Mutating a helical minibinder against a Pseudonocardia PASTA domain-containing protein

The surface covered by the binder consisted of one face of a helix, a short strand and several proline-rich loops on a PASTA domain-containing protein from Pseudonocardia. The helix presented a histidine and a phenylalanine next to two glutamates, while the strand contributed valines.

Target sequence: MSDQDEKVLVPALVGLQVGDAHELAFEARVVVVAADPDEPLPATGTVIAQAPGAGTRVAPAHPVAIAVESGGGGGGGGRRLTTPEPGPRDPSGSKTPA

The binder was an 86-residue helical miniprotein with this starting sequence: SRELEEIMVAIAYAYAWDLARAGELELGLRVLRRALRRSRRARRRARRERIVRRFRRDVEEYLAAGRRRPPSIEEIRRVVREILAQ

Predicted structure:
């Protein structure tokens, strides 16, 4: 009962694949919908916009409209690195006995 | 609570509906089954499979009718509430 009266926070969906966006929204207790109701959401693709934005407080099951770049052409060539650059700073020696 | 249970099943139902509209019915059925396994009122397998059969029938009728708009989340919540009350 008390949990049903409490608002939930809209998660950050931009940049996720559609399936991942749905899973995160499910755990956050919101529902993902198409920004254009006449056009069904694709099963794959990258979320490029959302409304309301991340961190907005809403009622449970509130719709979050997303726009998806499906088949949008692929400019991403050559990006096979998992991380752009590992951090050179390792704090292993940051604390010497004072 | 009963309302949170209905909400979570409704969200999964809506996602499954979108997957079916995108041609991924079997994936949608898996999503729906997963959510139902978390539901106390659908803990019996026979009841879960009855709910899944109703979902499949409704989606197939929807697709056969050529409708373009899916049901709203509020319509889905009403359906889920009815199903879980059975």
């Amino acid at each position: 009962m008390s949990d049903q009266d409490e608002k939930v926070l809209v998660p950050a969906l931009v940049g996720l694949q559609v399936g991942d966006a749905h899973e995160l929204a499910f755990e956050a207790r919101v529902v993902v919908v198409a920004a254009d109701p006449d056009e069904p959401l694709p099963a794959t693709g990258t979320v490029i916009a959302q409304a309301p934005g991340a961190g907005t407080r809403v009622a449970p099951a509130h719709p979050v409209a997303i726009a998806v770049e499906s088949g949008g052409g692929g400019g991403g060539g050559g990006r096979r690195l998992t991380t752009p650059e590992p951090g050179p700073r390792d704090p292993s020696g940051s604390k010497t006995p004072a | 609570s009963r309302e949170l249970e209905e909400i979570m099943v409704a969200i999964a139902y809506a996602y499954a509906w979108d997957l079916a509209r995108a041609g991924e019915l079997e994936l949608g059925l898996r999503v729906l089954r997963r959510a139902l396994r978390r539901s106390r009122r659908a803990r019996r397998r026979a009841r879960r499979e009855r709910i899944v059969r109703r979902f499949r029938r409704d989606v197939e009728e929807y697709l056969a009718a050529g409708r373009r708009r899916p049901p709203s989340i509020e319509e889905i919540r009403r359906v889920v509430r009815e199903i879980l009350a059975q």

Its first helix lay across the site, reaching from target R29 and P60 at one end to P40 and A43 at the other. Its second helix met target E23, F26 and E27, and its fourth touched target V31. All structures and effects on binding described here were computed, and none was measured. Each variant was made from, and compared with, the working design, meaning the best design up to that point.

The first variant, Y15W in the binder's first helix, was predicted to boost binding greatly. The tyrosine had rested against target H22, whereas the tryptophan reached H22, E23 and F26. Its larger ring system probably buried more of the target helix, linking two aromatic side chains a turn apart. This variant became the working design.

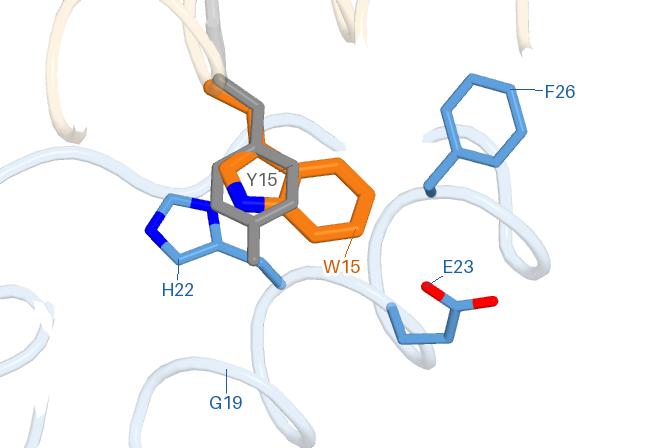
Y15W is shown with target G19, H22, E23 and F26, with the old side chain gray, the new one orange and target residues blue. Only one of the repeated predictions is pictured each time, with dashes for its possible hydrogen bonds; the text goes by what most predictions agree on, which may be fewer bonds.

One turn farther along, L19Q was computed to be unfavorable. The leucine had packed against target A43, but the glutamine only grazed A43 and H22. Binder D18 and R21 gained hydrogen bonds to the target backbone at L41 and P37, respectively, which apparently did not make up for the lost nonpolar contact. Leucine was retained.

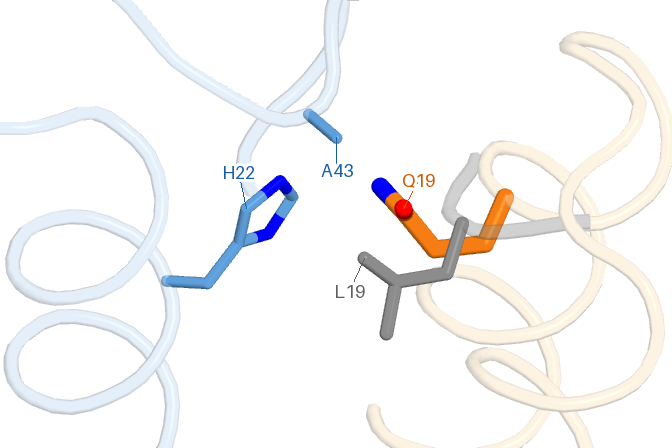
L19Q is shown beside target H22 and A43.

W15K was predicted to diminish binding sharply and was discarded. The variant could not be placed reliably on the target, so the lysine's contacts were unknown. A flexible, charged chain was presumably a poor substitute for the broad ring that had covered target H22, E23 and F26, even with a glutamate nearby.

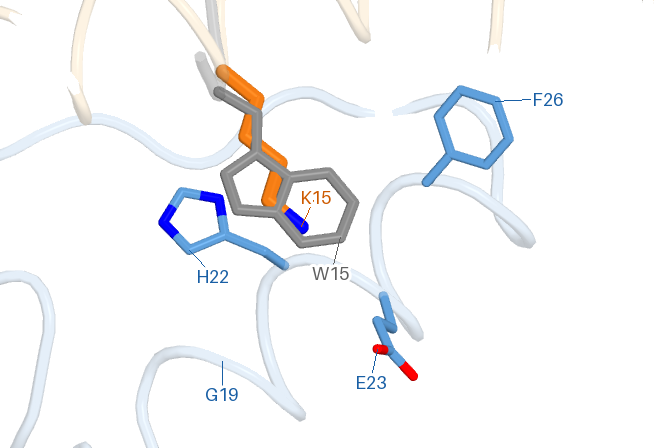
W15K is shown with target G19, H22, E23 and F26.

The variant combining D18H in the first helix with R34L in the second was expected to be a weaker binder. The histidine kept the aspartate's contact with target H22, added one with L41 and formed a hydrogen bond to the V32 backbone. The leucine, however, gave up the arginine's salt bridge to target E23 and found no lasting partner. That loss may have outweighed the gains, although the two effects were not separated. Neither mutation was kept.

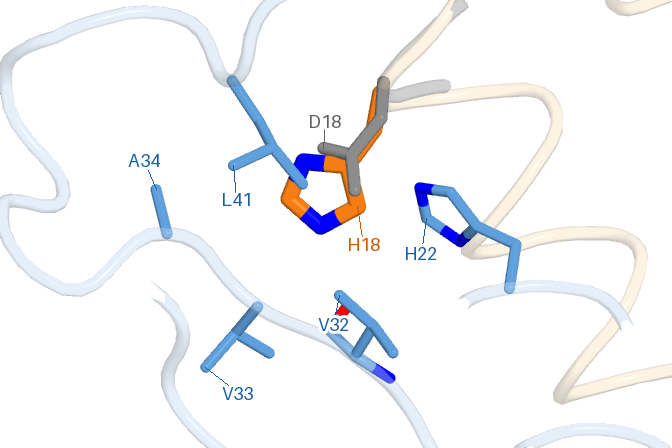
D18H is shown with target H22, V32, V33, A34 and L41.

Together, W15N and A35T were computed to be strongly unfavorable, and both were dropped. The original residues had each touched target F26, from the first and second helices, and no dependable bound arrangement emerged without them. Losing the tryptophan was a plausible cause, given the lysine result, but the threonine may have contributed.

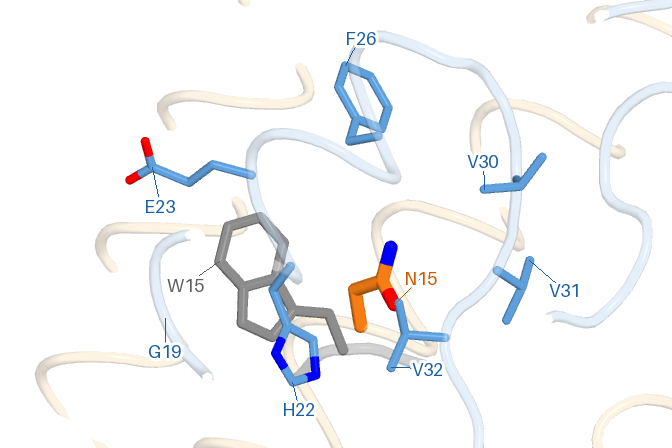
W15N is shown with target residues including H22, E23, F26 and V32.

I7K, near the start of the first helix, was predicted to diminish binding greatly. The isoleucine had lain against target P60 and A61, while the lysine variant's position on the target was uncertain. This small nonpolar patch probably offered little compensation for removing water from a charged group. Isoleucine stayed.

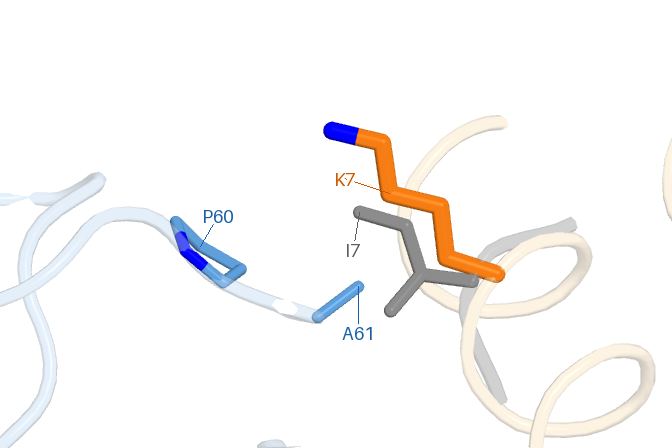
I7K is shown beside target P60 and A61.

Pairing Y13F in the first helix with R30E in the second was predicted to boost binding. Neither position made a persistent target contact before or after, and binder M8 lost its contact with target R29, so the interface did not explain the gain. An effect on the binder's own packing or charge was possible, with neither mutation individually creditable. Both joined Y15W in the working design.

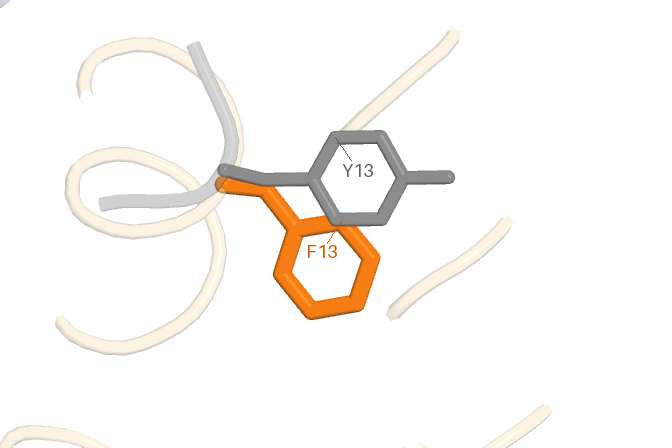
Y13F is shown with no target residue close enough to be drawn.

With A14I and A35I, the design was expected to be a much weaker binder. Binder position 14 went from brushing target V31 to packing against it, position 35 remained on F26, and binder I73 gained a contact with target P63. These contacts gave no clear reason for the decline. One or both branched side chains may have been too bulky where the helices approached the target, and the alanines were retained.

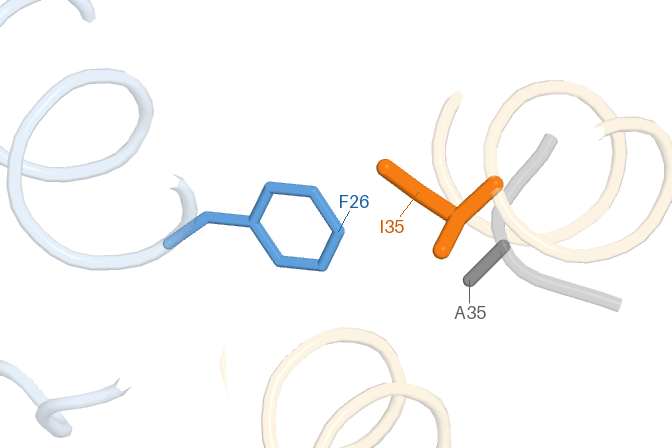
A35I is shown beside target F26.

The conservative mutation I11V was computed to be unfavorable. The isoleucine had contacted target F26, R29 and V30; the valine kept the first two and exchanged V30 for V31 and A61. Binder I7 and A12 also gained contacts with target R29 and F26, respectively. Being one carbon smaller, valine perhaps filled the space less completely despite these new neighbors. It was not adopted.

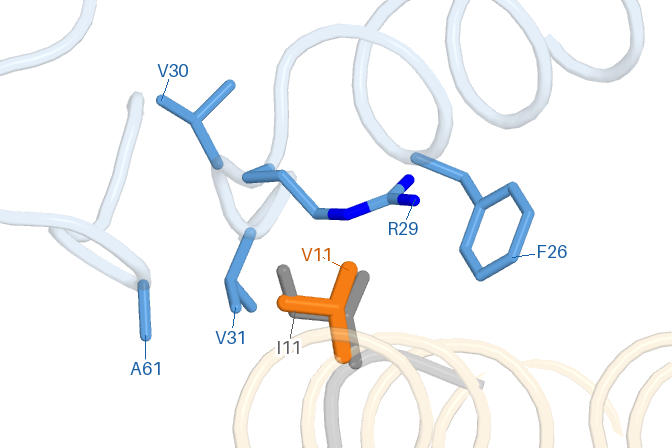
I11V is shown among target F26, R29, V30, V31 and A61.

At the far end of the first helix, A22L was predicted to diminish binding substantially. The alanine had touched only target A43, whereas the leucine spread along the loop from P40 to A43. Binder M8 and I11 gained contacts with target R29 and V31, but W15 lost its contact with target F26. The extra bulk may have shifted the helix, trading a valuable central contact for lesser ones. Alanine remained.

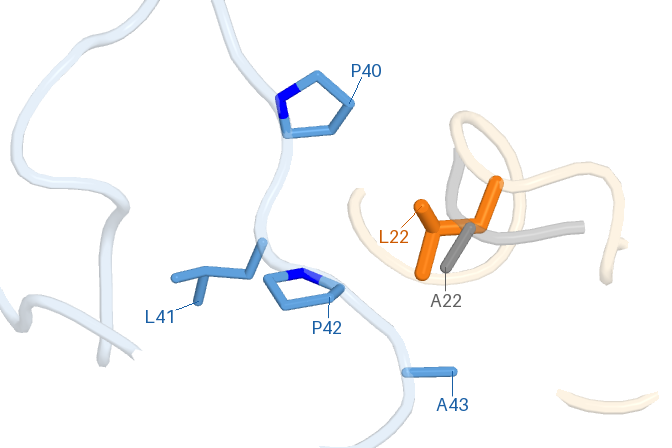
A22L is shown with target P40, L41, P42 and A43.

D18N was computed to be favorable. The asparagine preserved the aspartate's hydrogen bond to target H22 and added one to the backbone of V32. An amide can donate a hydrogen bond to a backbone carbonyl, which a charged carboxylate cannot, and this probably suited the target strand. Histidine had also reached that backbone, but any benefit had been confounded by R34L. Binder M8 and I11 additionally picked up target R29 and A61, respectively. D18N entered the working design.

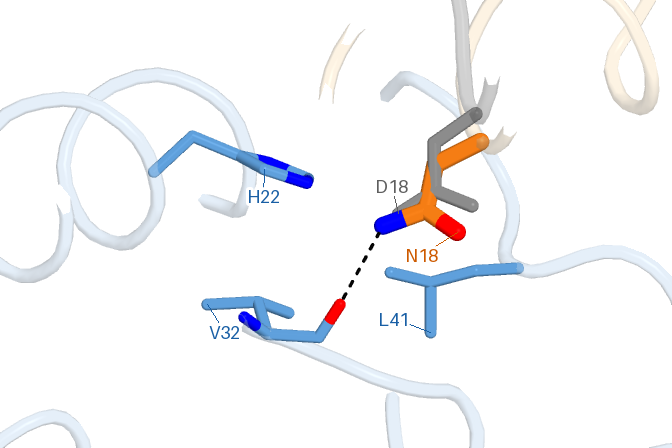
D18N is shown with target H22, V32 and L41.

The double mutation L4W and M8D left predicted binding essentially unchanged. The tryptophan extended the leucine's contact with target R29 to E6 and P60. The aspartate stayed against F26 and replaced the methionine's packing against R29 with a salt bridge. Such gains may have been worth little near solvent, or the mutations may have offset each other. Neither was carried forward.

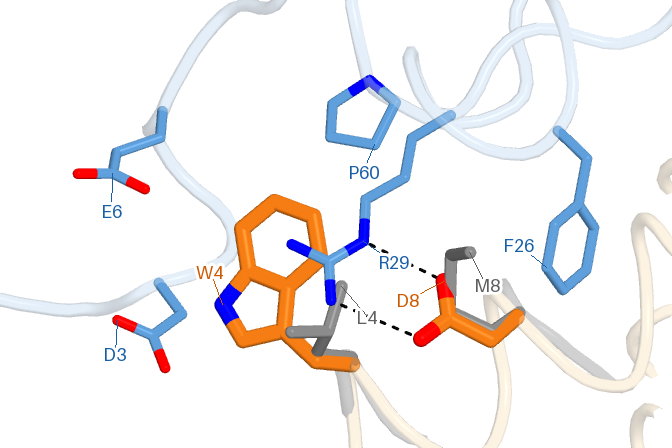
L4W and M8D are shown with target D3, E6, F26, R29 and P60.

L4Q was computed to be about neutral. Where the leucine had rested on target R29, the glutamine only skimmed R29 and E6. Binder M8 also lost target R29, while binder R38 gained a contact with F26. Position 4 thus seemed tolerant of quite different side chains, and the working design stood.

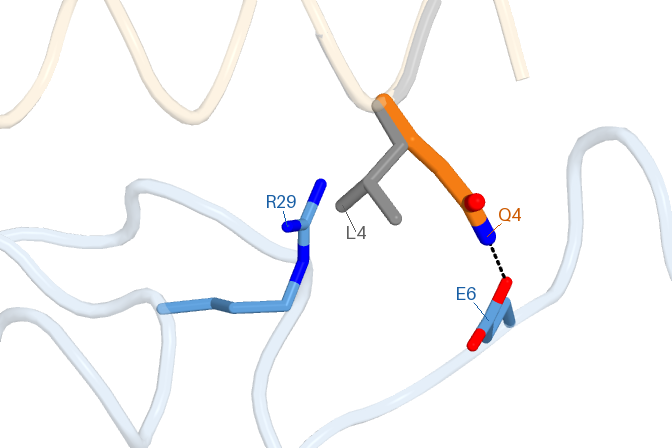
L4Q is shown beside target E6 and R29.

The variant carrying I11F and A14I was expected to be a far weaker binder and was set aside. Binder I11 had nestled among target F26, R29, V30, V31 and A61, with A14 just reaching V31. No trustworthy model of the new complex was obtained. Crowding was a reasonable guess, but A14I had already appeared in an unfavorable pair, so the phenylalanine could not be singled out.

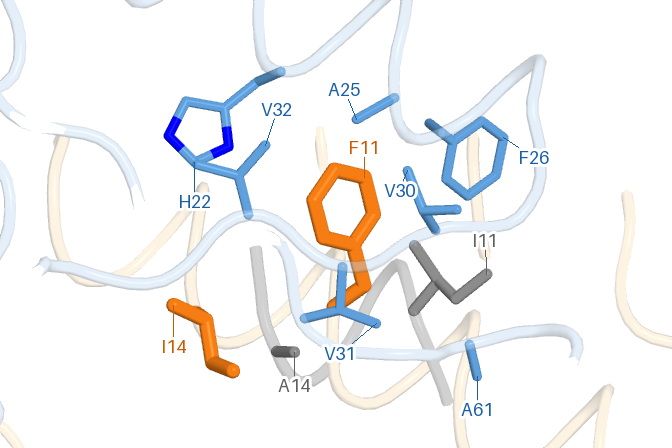
I11F and A14I are shown with target residues including F26, V30, V31 and A61.

On its own, I11Y was predicted to diminish binding severely. The binder adopted a different pose, in which the tyrosine touched target V31 and V33 and lost the isoleucine's other partners. Taken with the valine result, this suggested a hollow that suited isoleucine better than either a smaller side chain or a large ring. Isoleucine was kept.

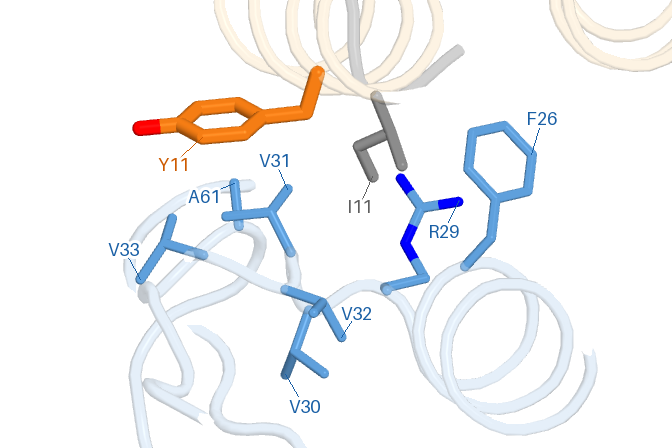
I11Y is shown with target F26, R29 through V33, and A61.

R67E, in a binder loop, made no appreciable difference to predicted binding. The arginine had donated a hydrogen bond to the backbone of target D38, and the glutamate made no stable contact. That peripheral bond apparently contributed little. The mutation was not retained.

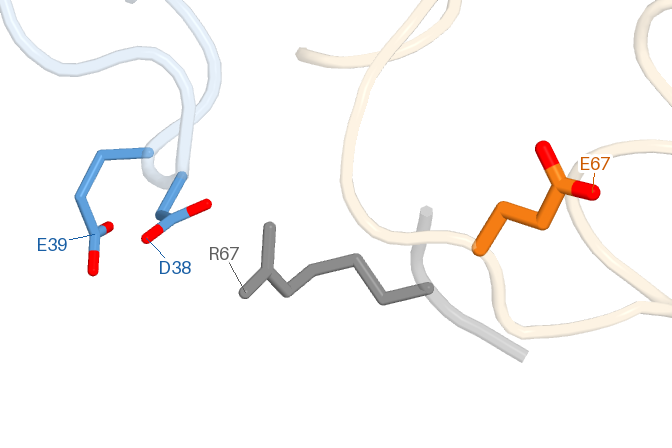
R67E is shown near target D38 and E39.

The best design overall carried Y15W, Y13F, R30E and D18N, and was expected to be a much stronger binder than the starting design.

Final sequence: SRELEEIMVAIAFAWAWNLARAGELELGLEVLRRALRRSRRARRRARRERIVRRFRRDVEEYLAAGRRRPPSIEEIRRVVREILAQ

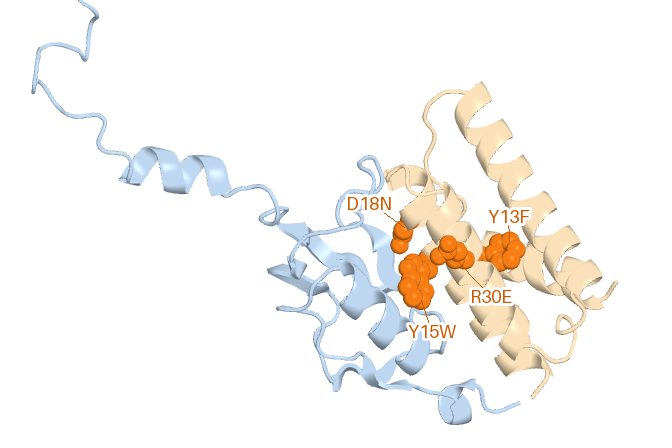
The final complex is shown with the target pale blue, the binder pale orange and the side chains that differ from the start as orange spheres.

For this target, the predictions favored an interface carried by one closely fitted binder helix. It worked best with tryptophan at position 15 across target H22, E23 and F26, isoleucine at 11 between F26 and the strand, and asparagine at 18 bonding to H22 and the V32 backbone. Nonpolar side chains were preferred at binder position 7, by target P60, and at 19, near A43. Alanine was preferred at 22 and, judging only from paired mutations, at 14 and 35. Similarly limited evidence supported keeping the salt bridge from binder R34 to target E23, and the binder pair F13 and E30 was favored without touching the target.

Binder positions 4 and 67 appeared tolerant of change. The predictions argued against lysine at 7 or 15, a smaller or aromatic residue at 11, and added bulk at the close-lying alanines, even when that bulk created more contacts.